The target was a DUF7352 domain-containing protein from Amycolatopsis, or possibly one domain of it: MTTIWKYPLEIADRQTLRMPAGARLLTAQLQHGHLTLWAEVDPAAEPEDRTIAIVGTGNPMPVGAAEYLATAQAWVGHLVWHVFEVFS

The starting binder was a 124-residue nanobody: QVQLVESGGGLVQAGGSLRLSCAASERTVIFYVMGWFRQAPGKEREFVAAIDFDGGDTDYADSVKGRFTISRDNNKNTISLQMNSLKPEDTAVYYCAAQSHGGGPLSPRYADHWGQGTQVTVSS

Predicted complex (target, then binder):
Amino acid sequence: MTTIWKYPLEIADRQTLRMPAGARLLTAQLQHGHLTLWAEVDPAAEPEDRTIAIVGTGNPMPVGAAEYLATAQAWVGHLVWHVFEVFS
Amino acid sequence: QVQLVESGGGLVQAGGSLRLSCAASERTVIFYVMGWFRQAPGKEREFVAAIDFDGGDTDYADSVKGRFTISRDNNKNTISLQMNSLKPEDTAVYYCAAQSHGGGPLSPRYADHWGQGTQVTVSS
């Protein structure tokens, strides 16, 4: 059966998360000041790598196919991160 | 590479206390679920305690609830296990583990990093 797991994100142009295969990315937001991604997962599925990109407002989009996930703000809106999954 | 090193094990009489520590080589572990497993001779490794990466939720095996307390010091990249009212049944090698996601239980299947272990022996 599926459940929801959370993954801490580093503030980085790209990073790889090891998740159960077929995981459905739900959203990302700050939890206790730390950028965190939630996903619906089947814990029995085999692990696979997923690529996440974080783009600041005004910065170039990642090269390749990307799917928008969420936008998070920190420091009373002084820091804004746009979170995408990247597919190449 | 994240490396985990346990310390604080030893010999103690029943009813005594020990405090285990697990130091991590990299600060990225402050964003991991961390915890402890133990393995007695001839038995399978069993879950003892876990603490979420936000320093919030803790979880304990029923056999240690009320006696053991897990805590986390992110300034030192460490977790600790305070073990009170020790029993001979607590004798085991204790392993520190780290898992790069939360929301589910700390699991040997998904724990990415393990320490070498520290021996705890409780004499009657």

The site comprised the target's strand residues T3 to P8, R18 to P20, H34 and P47, together with loop residues E10, H32 and P43 to E46. The nanobody, numbered sequentially rather than by an antibody scheme, met it mainly through CDR3. Its H101 lay against target W5 and Y7, G102 formed a backbone hydrogen bond with K6, and R109 and Y110 engaged the region from P43 to P47. F31 in CDR1 and F53 and D54 in CDR2 also made contacts.

All structures and effects described here came from computational prediction, not measurement. Each variant was compared with its parent, the best design up to that point.

The first swap, G103A, added a methyl group to a CDR3 glycine that grazed target I4 and W5. The variant ranked worse and could not be placed on the target with confidence. The loop may have needed glycine's backbone freedom here, or lacked room for a side chain.

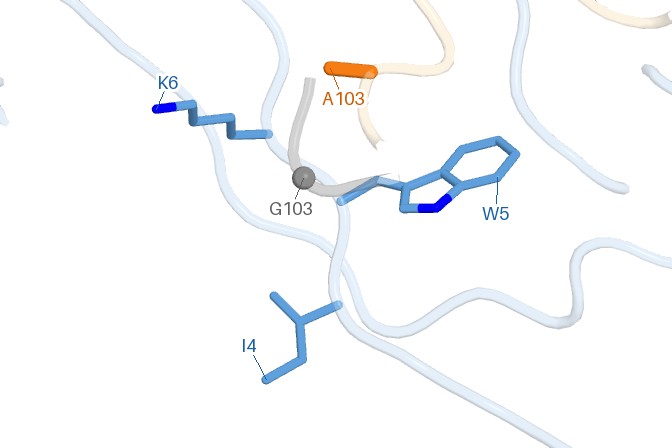
G103A laid onto the parent's pose near target I4, W5 and K6, with the old side chain in gray, the new one in orange and target residues in blue. These views use one predicted model apiece and draw its polar contacts as dashes; the text goes by what most predictions agree on, which may be fewer bonds.

S100M lengthened a CDR3 serine that lightly touched target Y7 and P8. The ranking was essentially unchanged, and the parent was kept. Methionine reached target L17, but this nonpolar contact apparently brought no net benefit.

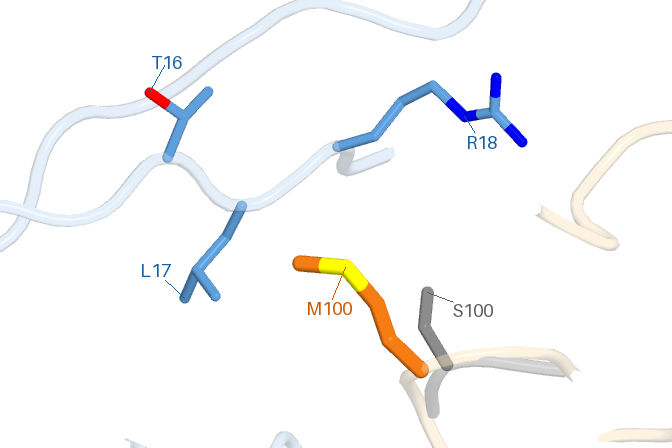
S100M with target T16, L17 and R18.

In CDR1, T28V removed the hydroxyl from a threonine that brushed target E10. Predicted binding stayed about level, so the swap was not adopted. Valine made no steady contact, although binder R27 gained a salt bridge with E10, F31 settled against E10, and Y110 gained a hydrogen bond to the P43 backbone. Additional contacts did not in themselves make a better design.

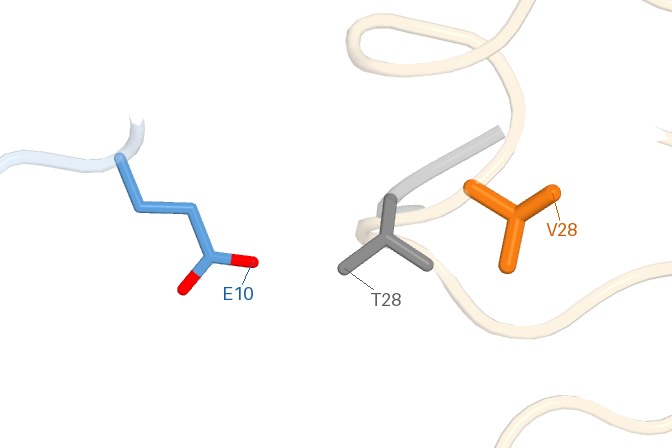
T28V with target E10.

Y110L altered a CDR3 tyrosine that rested on target W5, P20 and P47 and hydrogen-bonded to the backbone of A45. The modelled interaction got weaker, and no reliable pose emerged. Leucine is hydrophobic, but it probably could not replace a flat ring lying against a tryptophan and two prolines.

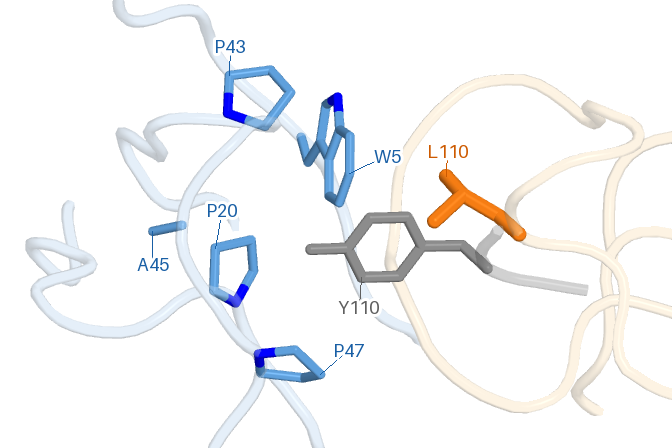
Y110L with target W5, P20, P43, A45 and P47.

Y110M offered the same three target residues a longer, more flexible side chain. This variant underperformed in silico, with its position on the target left uncertain. Reach and flexibility seemed no substitute for the tyrosine's broad surface.

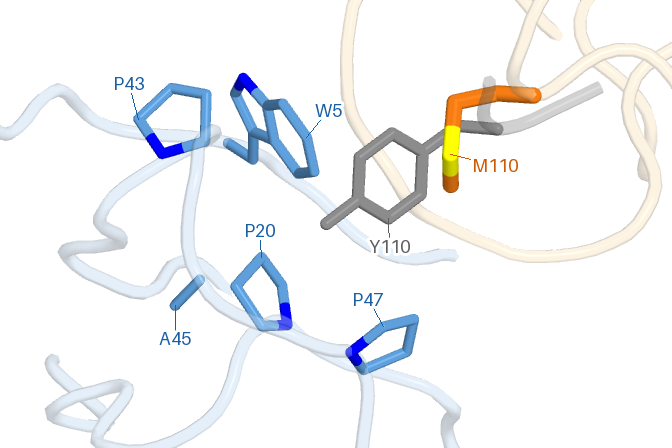
Y110M with target W5, P20, P43, A45 and P47.

S100N+G103Y+Y110L changed that tyrosine along with the serine near target Y7 and P8 and the glycine near I4 and W5. The combination was predicted to diminish binding and gave no dependable pose. Y110L had been unfavorable alone, as had a smaller side chain at 103, so little could be inferred about S100N.

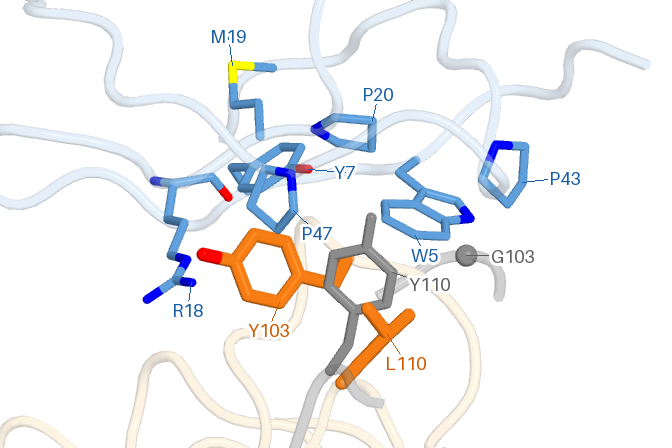
Y110L and G103Y laid onto the parent's pose, with target W5, Y7, R18, P20 and P47.

Y110T kept a hydroxyl on a much shorter side chain, in place of the ring that covered target W5, P20 and P47. It ranked below the parent, again without a trustworthy pose. Threonine was presumably too small either to cover this patch or to reach the A45 backbone.

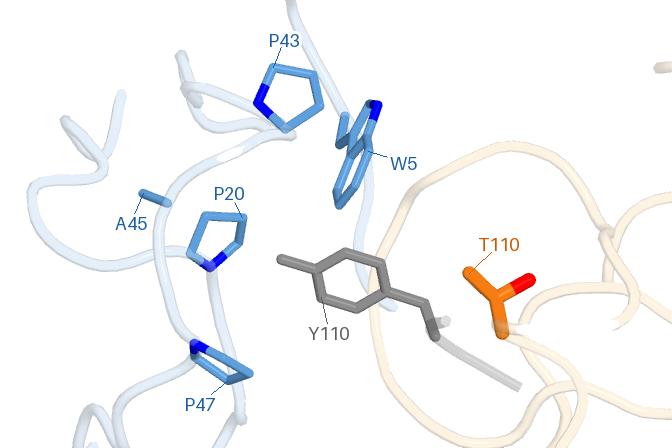
Y110T with target W5, P20, P43, A45 and P47.

S100P+S107L+Y110F combined three CDR3 swaps. S100 had skimmed target Y7 and P8, S107 had no steady contact, and Y110 had supplied both ring packing and the bond to A45. The modelled interaction got stronger, and this variant became the parent.

F110 retained the contacts with W5, P20 and P47 without the hydroxyl, L107 leaned on W5, and P100 remained at the fringe of Y7 and P8. Binder D112 gained a salt bridge with target R18, while R109 gained a backbone hydrogen bond to R18 and lost its bond to A44. Proline may have stiffened the loop while leucine added nonpolar cover, but no single swap could be credited. The tyrosine hydroxyl was at least dispensable in this setting.

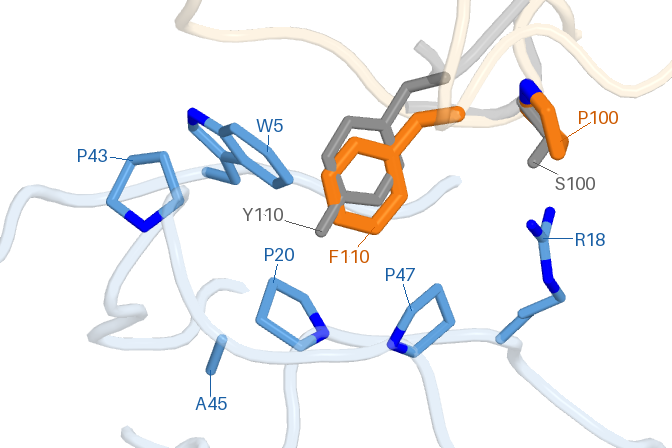
Y110F and S100P with target W5, R18, P20, P43, A45 and P47.

P100L+R109Y+D112N replaced the proline near target Y7 and P8, the arginine bonded to R18 and the P43 backbone, and the aspartate paired with R18. The variant ranked far worse, and its placement was unresolved. Losing the charge pair, the arginine's hydrogen-bond donors or the proline's rigidity could each have contributed.

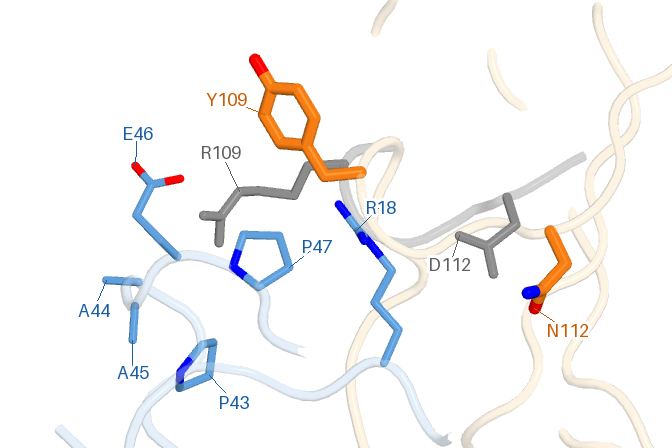
R109Y and D112N with target R18 and P43 to P47.

F110H put a smaller, more polar ring where phenylalanine lay on target W5, P20 and P47. The result was expected to be a much weaker binder, and no convincing pose was found. Together with the earlier swaps at 110, this suggested that the patch needed a large, mostly nonpolar ring, and that aromaticity alone was insufficient.

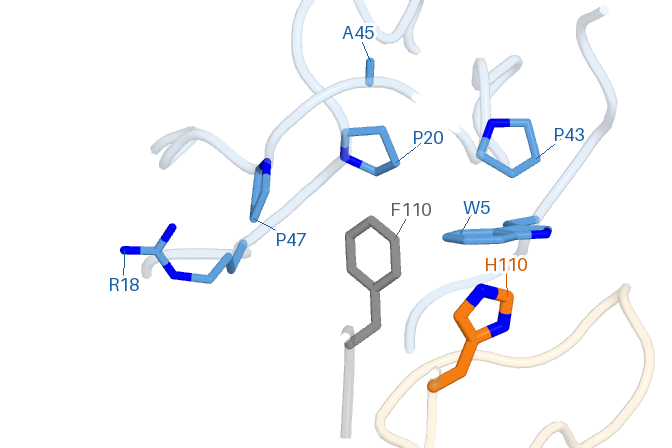
F110H with target W5, R18, P20, P43, A45 and P47.

In CDR2, F53T shrank a phenylalanine that pressed against target K6. The variant outperformed its parent in silico and replaced it. Threonine only grazed K6, and L107 lost its contact with W5, but binder G103 gained a backbone hydrogen bond to W5. Removing the bulky ring may have let CDR3 sit more favorably along the target strand.

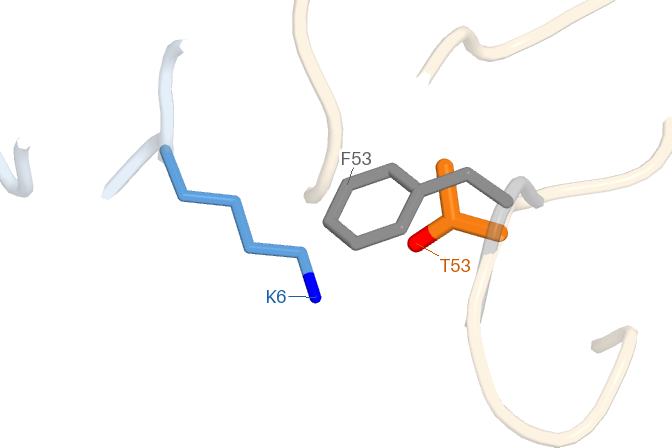
F53T beside target K6, with the earlier binder laid onto the new pose.

F31L+F110Y+D112N changed the CDR1 ring on target P8 and H34, restored tyrosine over W5, P20 and P47, and neutralized the partner of R18. Predicted binding fell sharply. L31 kept both contacts, and Y110 regained the bond to A45 and also touched R18. However, N112 made only glancing contact with R18, and the G103 bond to W5 disappeared. The lost salt bridge and backbone bond were plausible causes, although the three swaps were not separated.

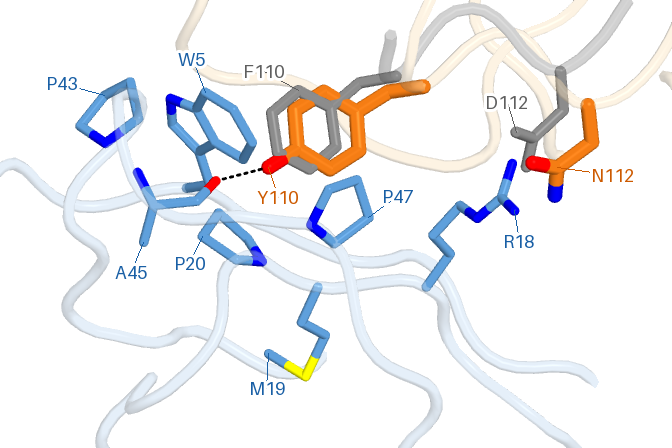
F110Y and D112N with target W5, R18, P20, A45 and P47.

H101R exchanged the CDR3 histidine lying against target W5 and Y7 for a long, positively charged residue. The modelled interaction got much weaker, with no well-defined pose. A compact ring probably suited these two aromatic residues better than a flexible, charged chain did.

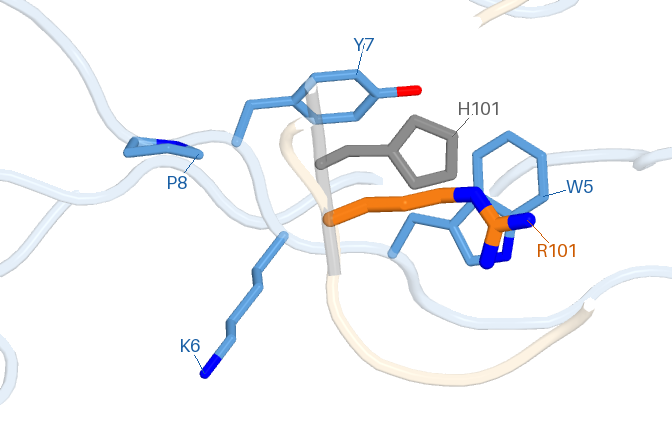
H101R with target W5, K6, Y7 and P8.

G104M gave a side chain to a CDR3 glycine in marginal contact with target W5. This swap was predicted to boost binding and was carried forward. M104 formed a backbone hydrogen bond to W5, and binder P105 and L107 came to rest on target P43. Because the new contacts did not involve the methionine side chain itself, the benefit may have come from a change in the loop's preferred shape.

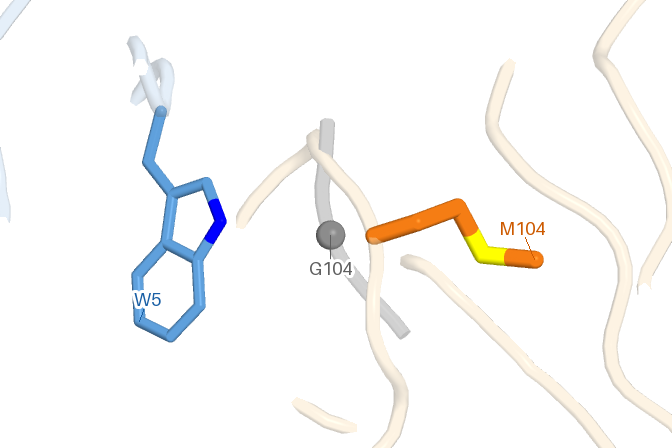
G104M with target W5.

F31N+P100F+G102Q altered the ring on target P8 and H34, the proline near Y7 and P8, and the glycine whose backbone bonded to K6. The variant badly underperformed and could not be positioned reliably. A side chain at 102 might have disturbed the backbone pairing, but the lost ring at 31 and added bulk at 100 were also possible explanations.

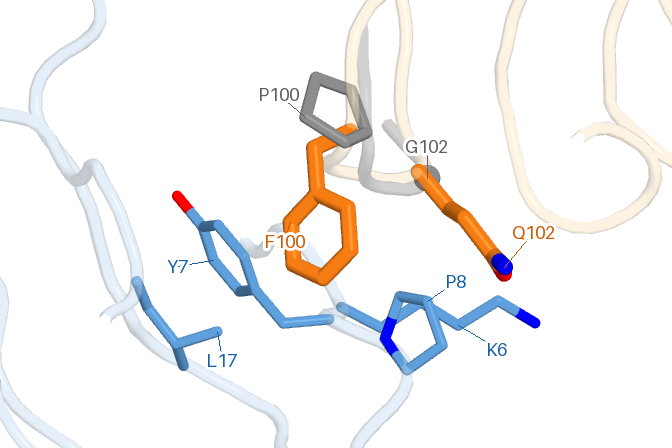
G102Q and P100F with target K6, Y7, P8 and L17.

F31N+M104L+L107P made the same CDR1 swap while changing the methionine bonded to target W5 and the leucine on P43. It ranked far below the parent. N31 still touched P8 but no longer H34, L104 preserved the backbone bond, P107 lay on W5 instead of P43, and R109 gained a bond to the A45 backbone. Reduced packing on H34 and P43 may have outweighed the gains, though no one swap could be blamed.

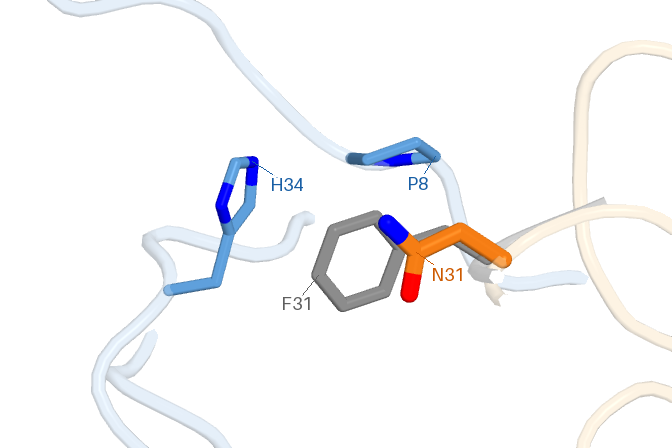
F31N with target P8 and H34.

H101R was then tested in the parent carrying M104, where the histidine still lay against target W5 and Y7. Once more the variant was expected to be a much weaker binder. This time a pose was obtained, with arginine touching both residues, so the contacts did not explain the loss. The repeated result suggested that histidine's shape or lack of a fixed charge mattered.

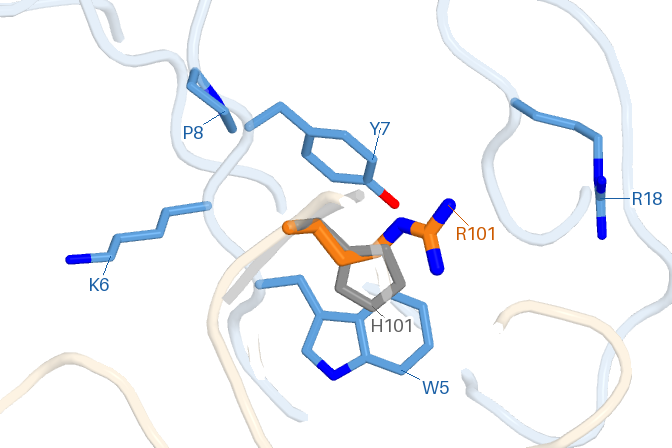
H101R with target W5, K6, Y7, P8 and R18.

The best design overall was F53T+S100P+G104M+S107L+Y110F, which ranked far better than the starting nanobody and had a moderately confident predicted interface: QVQLVESGGGLVQAGGSLRLSCAASERTVIFYVMGWFRQAPGKEREFVAAIDTDGGDTDYADSVKGRFTISRDNNKNTISLQMNSLKPEDTAVYYCAAQPHGGMPLLPRFADHWGQGTQVTVSS

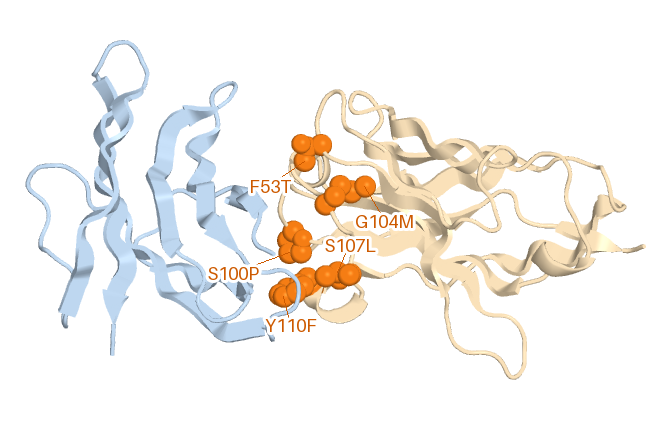
The final complex, with the target in pale blue, the binder in pale orange and the side chains that differ from the start as orange spheres.

Overall, the predictions favored a binder whose CDR3 ran along the target's W5 and K6, making backbone hydrogen bonds through G102, G103 and M104, with rings to cover the neighboring surface. The clearest side-chain preferences were for a large aromatic residue at binder position 110, against target W5, P20 and P47, and for histidine over arginine at 101, against W5 and Y7. Glycine was preferred to alanine at 103, methionine to glycine at 104, and a small threonine to phenylalanine at 53.

Other features of the favored design were tested only in combinations or not at all. These were an acidic D112 opposite target R18, R109 bonded to R18 and the P43 backbone, proline at 100, nonpolar P105 and L107 on P43, and aromatic F31 and Y32 on P8, with F31 also reaching H34. The predictions argued against aliphatic, small or polar replacements for the ring at 110, arginine at 101 and added bulk at 103, and gave no reward for extra contacts with target E10 or L17.